Student: Our target is a GGDEF domain-containing protein from Oscillatoriales: MAESGEPLSLILCDIDYFKIYNDTYGYQGGDDCLRKVAEAICQVVKSPSDLVARYGGEEFVIILPRTDATEAMNIAEKVRLNVQQMALPFKSQKFIGLPNSIVTISLGVACTIPSANSSAEILFSEADKALYQSKREGRNCTTLSSVFNFRF

The starting design is a 63-residue minibinder: MDKSDRKAVILFFLLFYMGKEEEQEKMFKEYADNPILKKAFEKMLKSSYEEQKEFVKEILKNP

The two are predicted to dock like this:
């Protein structure tokens, strides 16, 4: 249960170009990639109160109790860099539009102060919008929701 | 469990953490016709935070 006045942050992340990865390396290769990305996330997100889980086929959710927007962005950036530093090979001779020869992820971050007026759906949707923006900005980046702090 | 169901589990957990019991009850009723989610939500309602966190990790671990 949230304590009064403490922030709650949510991070959504998605493996960049994962459909192409599966087309290149087969779904067994994709499952191996998912496991390694999950491990890289859990190397950063270690608090017993935090939750790391698969939200979709290539998407992860990170729930950070008692974590404000600044710290959540720091954690998200550490996750992004940790995945990047794994240097998992990602080459496709059939898709020349890949910006990198390694697996990367994109992340969206949202933060709220739980109250009578706060909404779990809004928190989730704000993180999802931020994730979408990261993809639009070229992937392999993290975006903080621009409207995380207000509607009374 | 598809992506829609996974989102529902995550939202239900967030509502629990945020102390929004009436919204949890509404969500539980909304998904009463989905036997997988109904069973998951019933278990979560009987569980502590740590138990729910571990349960959510387990049920969302594999697609």
């Amino acid at each position: 249960m949230a304590e009064s006045g403490e922030p709650l942050s949510l991070i959504l992340c998605d493996i960049d170009y994962f459909k192409i990865y599966n087309d290149t390396y087969g779904y067994q290769g994709g499952d191996d990639c998912l496991r390694k990305v999950a491990e890289a996330i859990c190397q950063v997100v270690k608090s017993p109160s935090d939750l790391v889980a698969r939200y979709g086929g290539e998407e992860f959710v990170i729930i950070l109790p008692r974590t404000d927007a600044t710290e959540a962005m720091n954690i998200a950036e550490k996750v992004r860099l940790n995945v990047q530093q794994m240097a998992l090979p990602f080459k496709s001779q059939k898709f020349i539009g890949l910006p990198n020869s390694i697996v990367t992820i994109s992340l969206g971050v949202a933060c709220t102060i739980p109250s009578a007026n706060s909404s779990a759906e809004i928190l989730f949707s704000e993180a999802d919008k931020a994730l979408y923006q990261s993809k639009r900005e070229g992937r392999n980046c993290t975006t903080l929701s621009s409207v995380f702090n207000f509607r009374f | 469990m598809d992506k829609s169901d996974r989102k529902a589990v995550i939202l239900f957990f967030l509502l629990f953490y945020m102390g929004k019991e009436e919204e949890q009850e509404k969500m539980f009723k909304e998904y009463a016709d989905n036997p997988i989610l109904k069973k998951a939500f019933e278990k979560m309602l009987k569980s502590s935070y740590e138990e729910q966190k571990e349960f959510v990790k387990e049920i969302l671990k594999n697609p």

How does it sit on the target?

Tutor: None of these binders has been made or tested, so every structure and outcome is a prediction. The binder's first helix lays Ile10, Leu11, Phe13, Leu14, Tyr17 and Met18 across a largely hydrophobic surface that includes target Leu8, Val61, Ile63, Ala120 and Phe124. Binder Lys3 and Lys7 form salt bridges with target Glu59 and Glu121, respectively, while the fourth helix runs along target Pro48 to Ala53.

Student: Taking that as the incumbent, the best design so far, what does the mutation F16W do?

Tutor: It is predicted to diminish binding. Binder Phe16 rests against target Met1, which tryptophan only grazes, so the larger ring seems to fit less well.

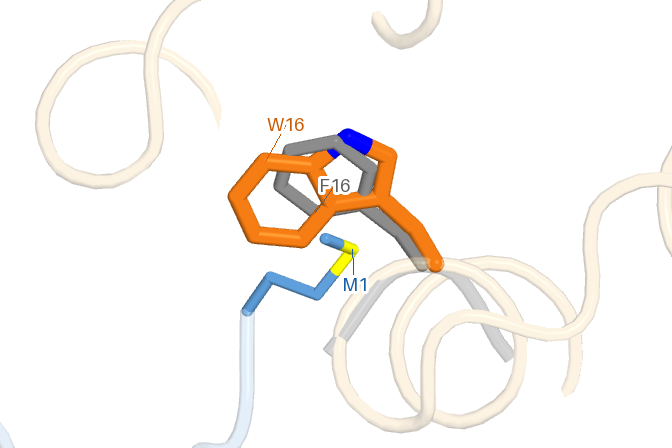
F16W beside target Met1, with the old side chain gray, the new one orange and target residues blue. Throughout, dashed lines are the polar contacts of just the one model drawn; only those that persist from model to model count as bonds in the text.

Student: What about Y17L+M18Q+M27I?

Tutor: Predicted affinity decreases sharply. Binder Leu17 keeps target Leu8 but loses Met1, Ala2 and Pro65. Binder Gln18 hydrogen-bonds to target Ser118 but gives up methionine's packing against Ser119 and Ala120. Position 27 has no lasting target contact either way. Lost packing is a likely cause, though no single mutation can be blamed.

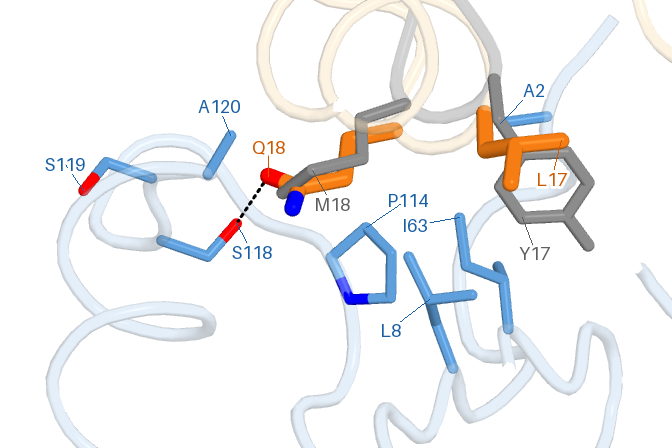
Y17L and M18Q with target Ala2, Leu8, Pro114, Ser118 and Ala120.

Student: How does I10L+F13Y+P63R fare?

Tutor: It is inferior by the score. Binder positions 10 and 13 keep their partners, and Arg63 lies against target Arg54. Other contacts slip, including binder Lys7 on target Phe124, perhaps because the new shapes shift the helix.

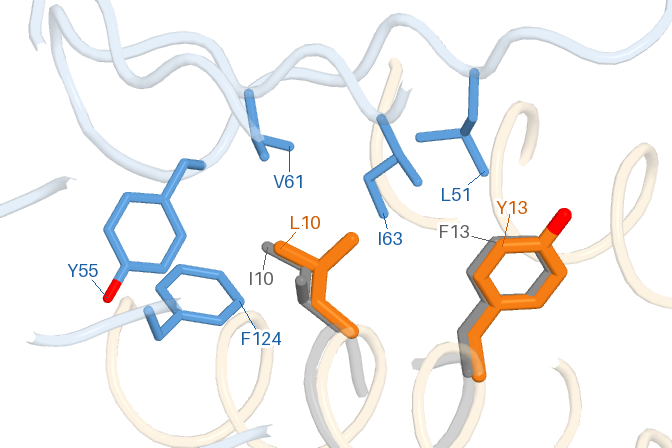
I10L and F13Y with target Leu51, Tyr55, Val61, Ile63 and Phe124.

Student: And R6D+L14Y+K57W?

Tutor: It is far inferior by the score. The binder cannot be placed reliably, so there are no new contacts to interpret. Binder Leu14 ordinarily sits among target Leu10, Ile63 and Ala120, where tyrosine may be too bulky, but the charge reversal at 6 or the tryptophan could also be responsible.

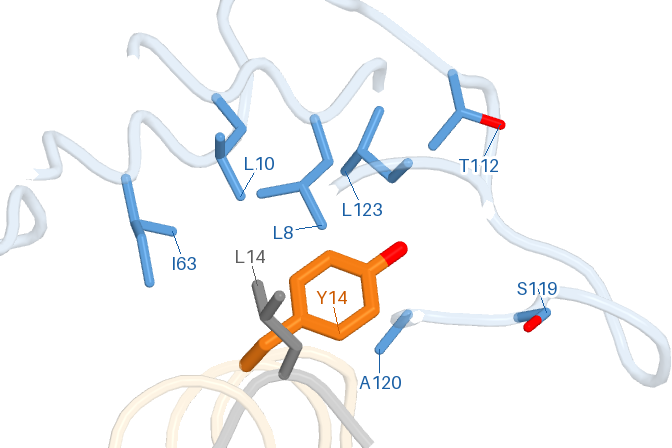
L14Y with target Leu10, Ile63, Ala120 and Leu123.

Student: What does P63R do alone?

Tutor: Predicted affinity decreases. The binder's terminal proline only brushes target Arg54, whereas this time the arginine lies against target Arg35. Repulsion between the positive charges may contribute.

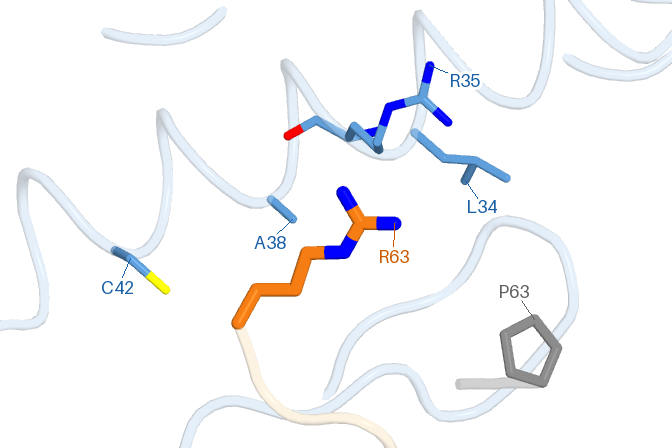
P63R near target Leu34 and Arg35, with the old binder overlaid on the new pose.

Student: What happens with K20H?

Tutor: Predicted affinity is essentially unchanged, and the incumbent stays. In this binder loop, histidine keeps lysine's hydrogen bonds to the backbone of target Ser115 and Ser118. It loses the one to Ala116, which appears dispensable.

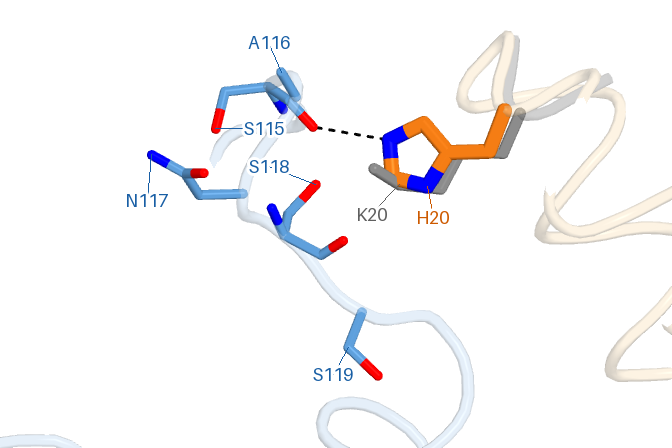
K20H beside target Ser115, Ala116 and Ser118.

Student: And the trial of R6V+I10V+P63W?

Tutor: It is predicted to diminish binding greatly. Binder Val6 cannot make arginine's hydrogen bond to the target Arg54 backbone, and the shorter Val10 no longer reaches target Tyr55. Binder Trp63 settles against Arg54, apparently without making up for those losses.

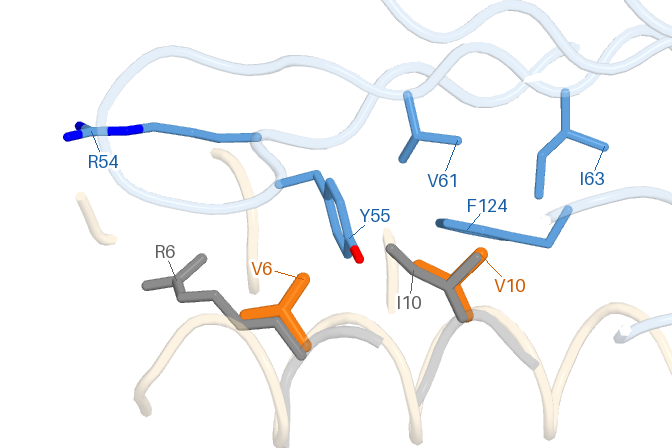
R6V and I10V with target Arg54, Tyr55, Val61 and Phe124.

Student: Where does M18V+Y49N+L60E stand?

Tutor: It is much inferior by the score, and its position on the target is uncertain. The mutations shorten binder Met18, replace the Tyr49 that hydrogen-bonds to target Ser49, and put a charge where binder Leu60 meets target Ala53. Any of them might be costly.

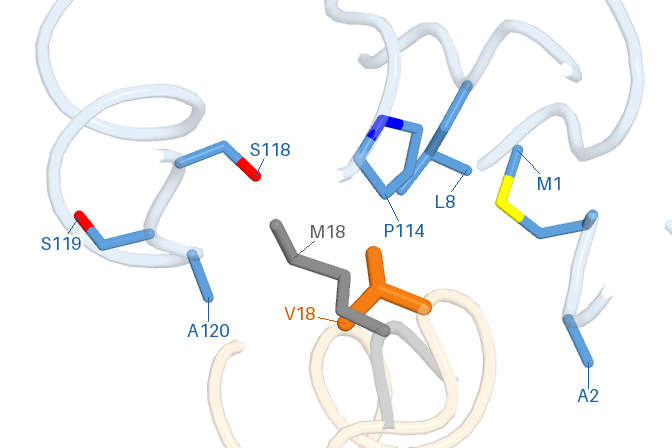
M18V with target Leu8, Pro114, Ser118 and Ala120.

Student: How about F16M+K57D+L60M?

Tutor: Predicted affinity decreases. Binder Met60 still covers target Ala53, but Met16 loses hold of target Met1, and Asp57 only skims target Leu51 and Val52. Lysine's long hydrocarbon stem may offer Leu51 a surface that aspartate cannot.

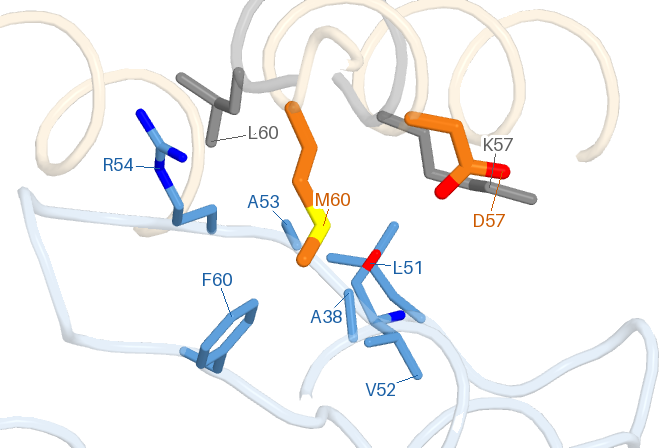
K57D and L60M with target Leu51, Val52 and Ala53.

Student: What does K57W do by itself?

Tutor: It is predicted to diminish binding severely. The side chain leaves target Leu51 for Val52 and Ala53, and binder Lys20 loses its packing against target Ser118. The bulky ring may disturb how the binder sits, though these contacts hardly explain so large an effect.

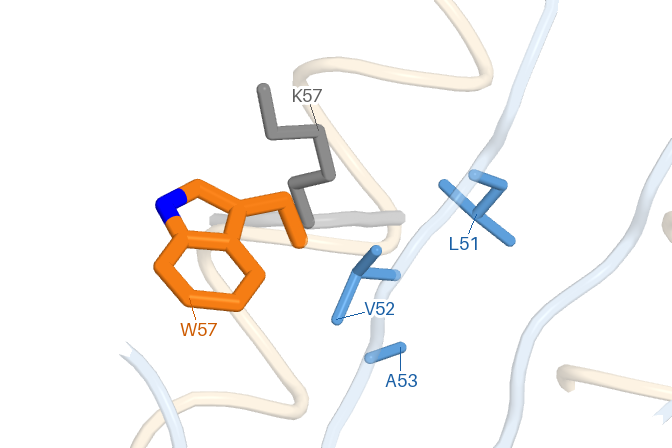
K57W beside target Leu51, Val52 and Ala53.

Student: And K53G?

Tutor: That is inferior by the score. Binder Lys53 hydrogen-bonds to the backbone of target Pro48 and leans on Leu51. Glycine loses the bond and most of the packing, and its flexibility may also loosen the fourth helix.

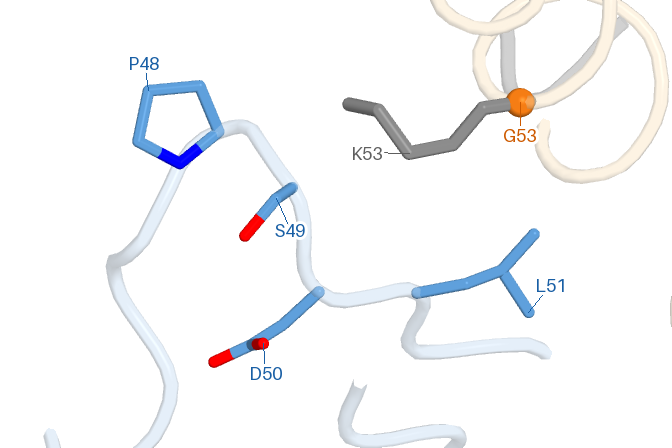
K53G beside target Pro48, Ser49 and Leu51.

Student: What comes of I10V+V56Q+K61R?

Tutor: Predicted affinity decreases steeply. Binder Val10 again misses target Tyr55, Gln56 brings a polar group to hydrophobic target Leu51, and Arg61 scarcely reaches target Arg54. Both trials containing Val10 suggest that length matters there, but neither isolates it.

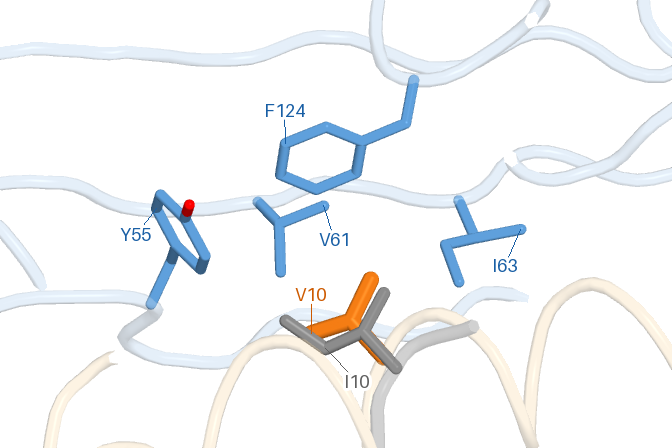
I10V with target Tyr55, Val61, Ile63 and Phe124.

Student: How does M18N compare?

Tutor: It is far inferior by the score. Binder Met18 spans target Leu8, Pro114, Ser118, Ser119 and Ala120, while asparagine retains only Pro114. As the sole mutation, it suggests that a short polar side chain cannot fill this site.

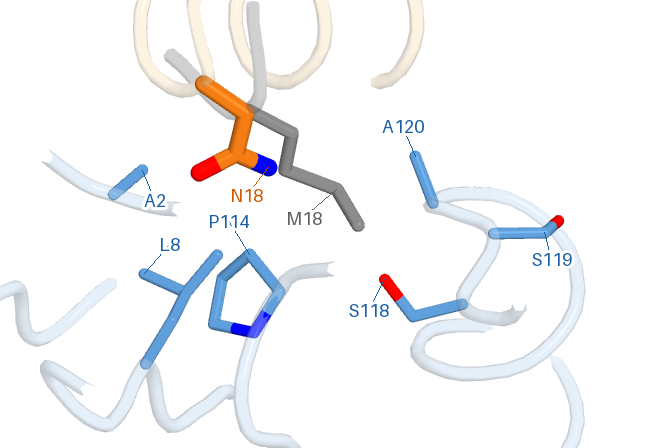
M18N with target Leu8, Pro114, Ser118, Ser119 and Ala120.

Student: What about K61D?

Tutor: It is predicted to boost binding, and this design becomes the incumbent. Binder Lys61 has no lasting target contact, whereas Asp61 hydrogen-bonds to the backbone of target Arg54, and binder Arg6 loses its own bond there. Binder Lys57 also gains a bond to the backbone of target Val52. A carboxylate can accept a backbone NH, as lysine's amino group cannot, which may secure the fourth helix.

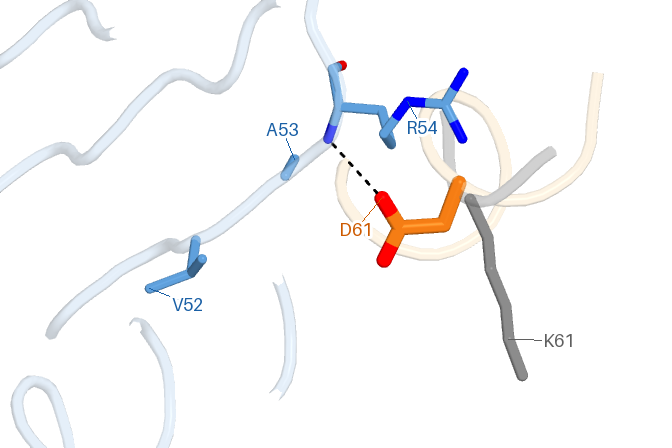
K61D beside target Val52, Ala53 and Arg54.

Student: With Asp61 carried forward, what does F13I+L15M+F16Y do?

Tutor: Predicted affinity decreases. Binder Ile13 keeps target Leu51 but loses Ile63, Met15 stays on target Ala120, and Tyr16 has no stable partner. Binder Tyr17 trades target Met1 and Ala2 for Ile63. Thinner packing overall may be the reason.

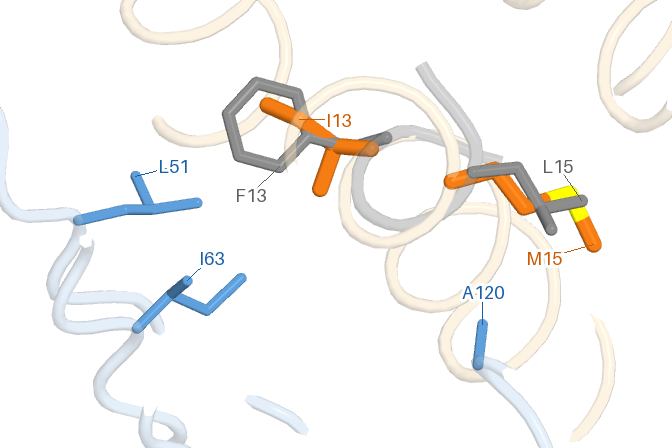
F13I and L15M with target Leu51, Ile63 and Ala120.

Student: And M18T?

Tutor: It is predicted to diminish binding greatly. Threonine loses target Leu8 and only brushes the region around Pro114 and Ala120, while binder Tyr17 lets go of target Met1 and Ala2. Like asparagine, it probably lacks methionine's nonpolar reach.

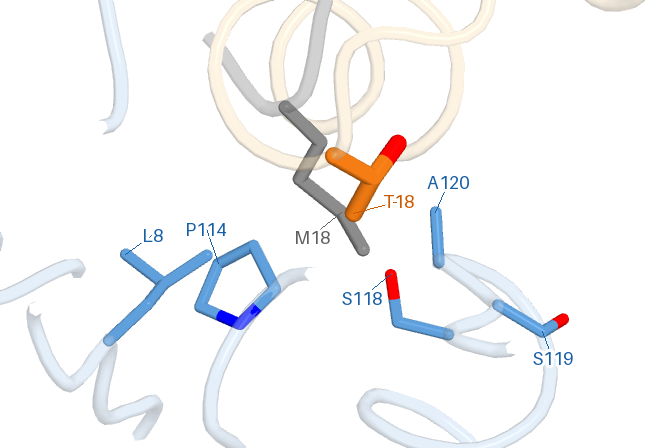
M18T with target Leu8, Pro114, Ser118 and Ala120.

Student: How does L11I fare?

Tutor: It is about level by the score, so it is not kept. Isoleucine covers target Ala120, Glu121 and Phe124 just as leucine does. Elsewhere, binder Leu14 regains target Leu10, while binder Lys7 loses its salt bridge to Glu121.

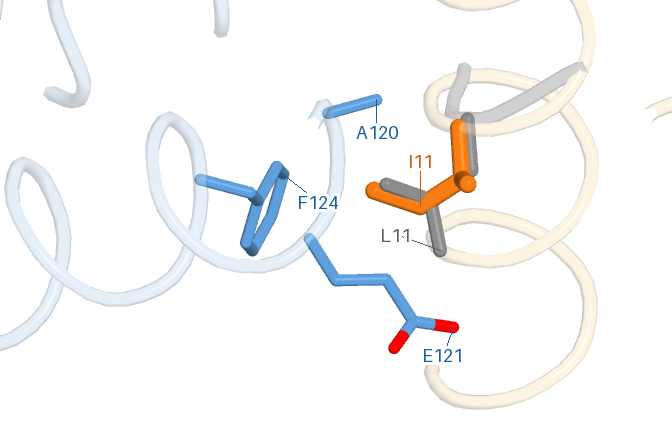
L11I beside target Ala120, Glu121 and Phe124.

Student: What happens with L11I+F13H+Y49E?

Tutor: It is superior by the score, and all three mutations pass into the incumbent. Binder Glu49 replaces tyrosine's hydrogen bond to the target Ser49 backbone with a salt bridge to target Arg66. Binder Ile11 keeps the same partners, His13 only grazes target Leu51 and Ile63, and binder Leu14 gains target Leu123. The charge pair is a plausible cause, given that L11I alone changes little, but no trial separates it from F13H.

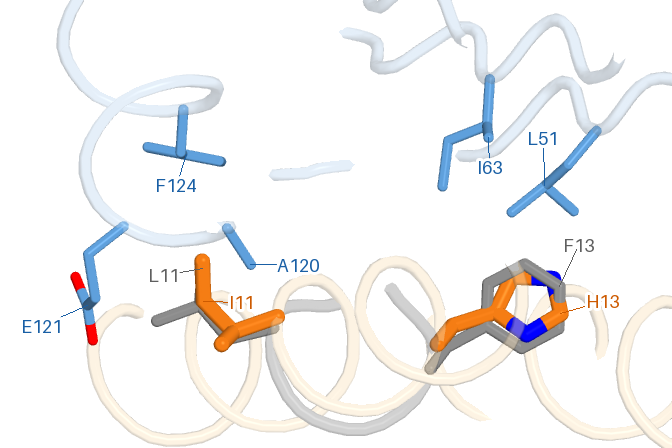
L11I and F13H with target Leu51, Ile63, Ala120, Glu121 and Phe124.

Student: And Y17L on that design?

Tutor: Predicted affinity holds about steady, and Tyr17 stays. Leucine keeps target Leu8 and Pro65 while losing Ile63, so the ring seems optional here. This hints that M18Q drives the loss in Y17L+M18Q+M27I, although the surrounding design differs.

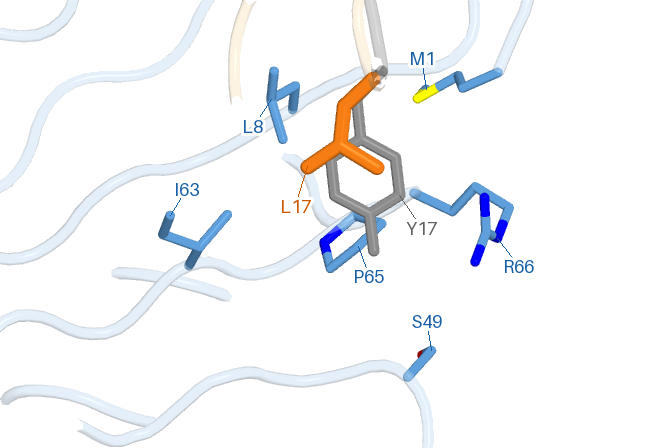
Y17L with target Leu8, Ile63 and Pro65.

Student: Which design is best overall?

Tutor: The one carrying L11I+F13H+Y49E+K61D, which is superior to the start by the score and has a confidently predicted interface: MDKSDRKAVIIFHLLFYMGKEEEQEKMFKEYADNPILKKAFEKMLKSSEEEQKEFVKEILDNP

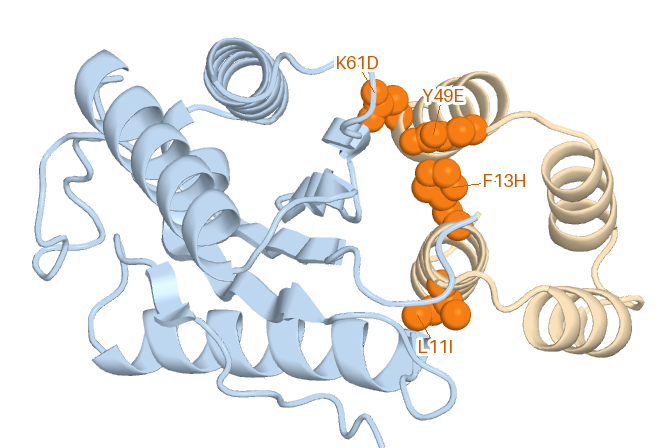
The final complex, with the target pale blue, the binder pale orange and the side chains changed from the start as orange spheres.

Student: So what does this target want from a binder?

Tutor: The predictions favor a hydrophobic face on the binder's first helix: Ile10 against target Tyr55, Val61 and Phe124, leucine or isoleucine at 11, and Leu14 against target Ile63 and Ala120. The clearest preference is for long, nonpolar Met18 between target Leu8 and the Pro114 loop. Binder position 17 can take tyrosine or leucine in the final design.

Around that core, they favor binder Lys3, Lys7 and Glu49 paired with target Glu59, Glu121 and Arg66, respectively. They also favor hydrogen bonds to the target's backbone from lysine or histidine at 20 and from Lys53, Lys57 and Asp61, with K61D the only mutation predicted to boost binding on its own.

They argue against short polar residues at binder position 18, tryptophan at 16 or 57, glycine at 53 and arginine at 63. Valine at 10 also looks unfavorable, though that evidence comes only from combined mutations.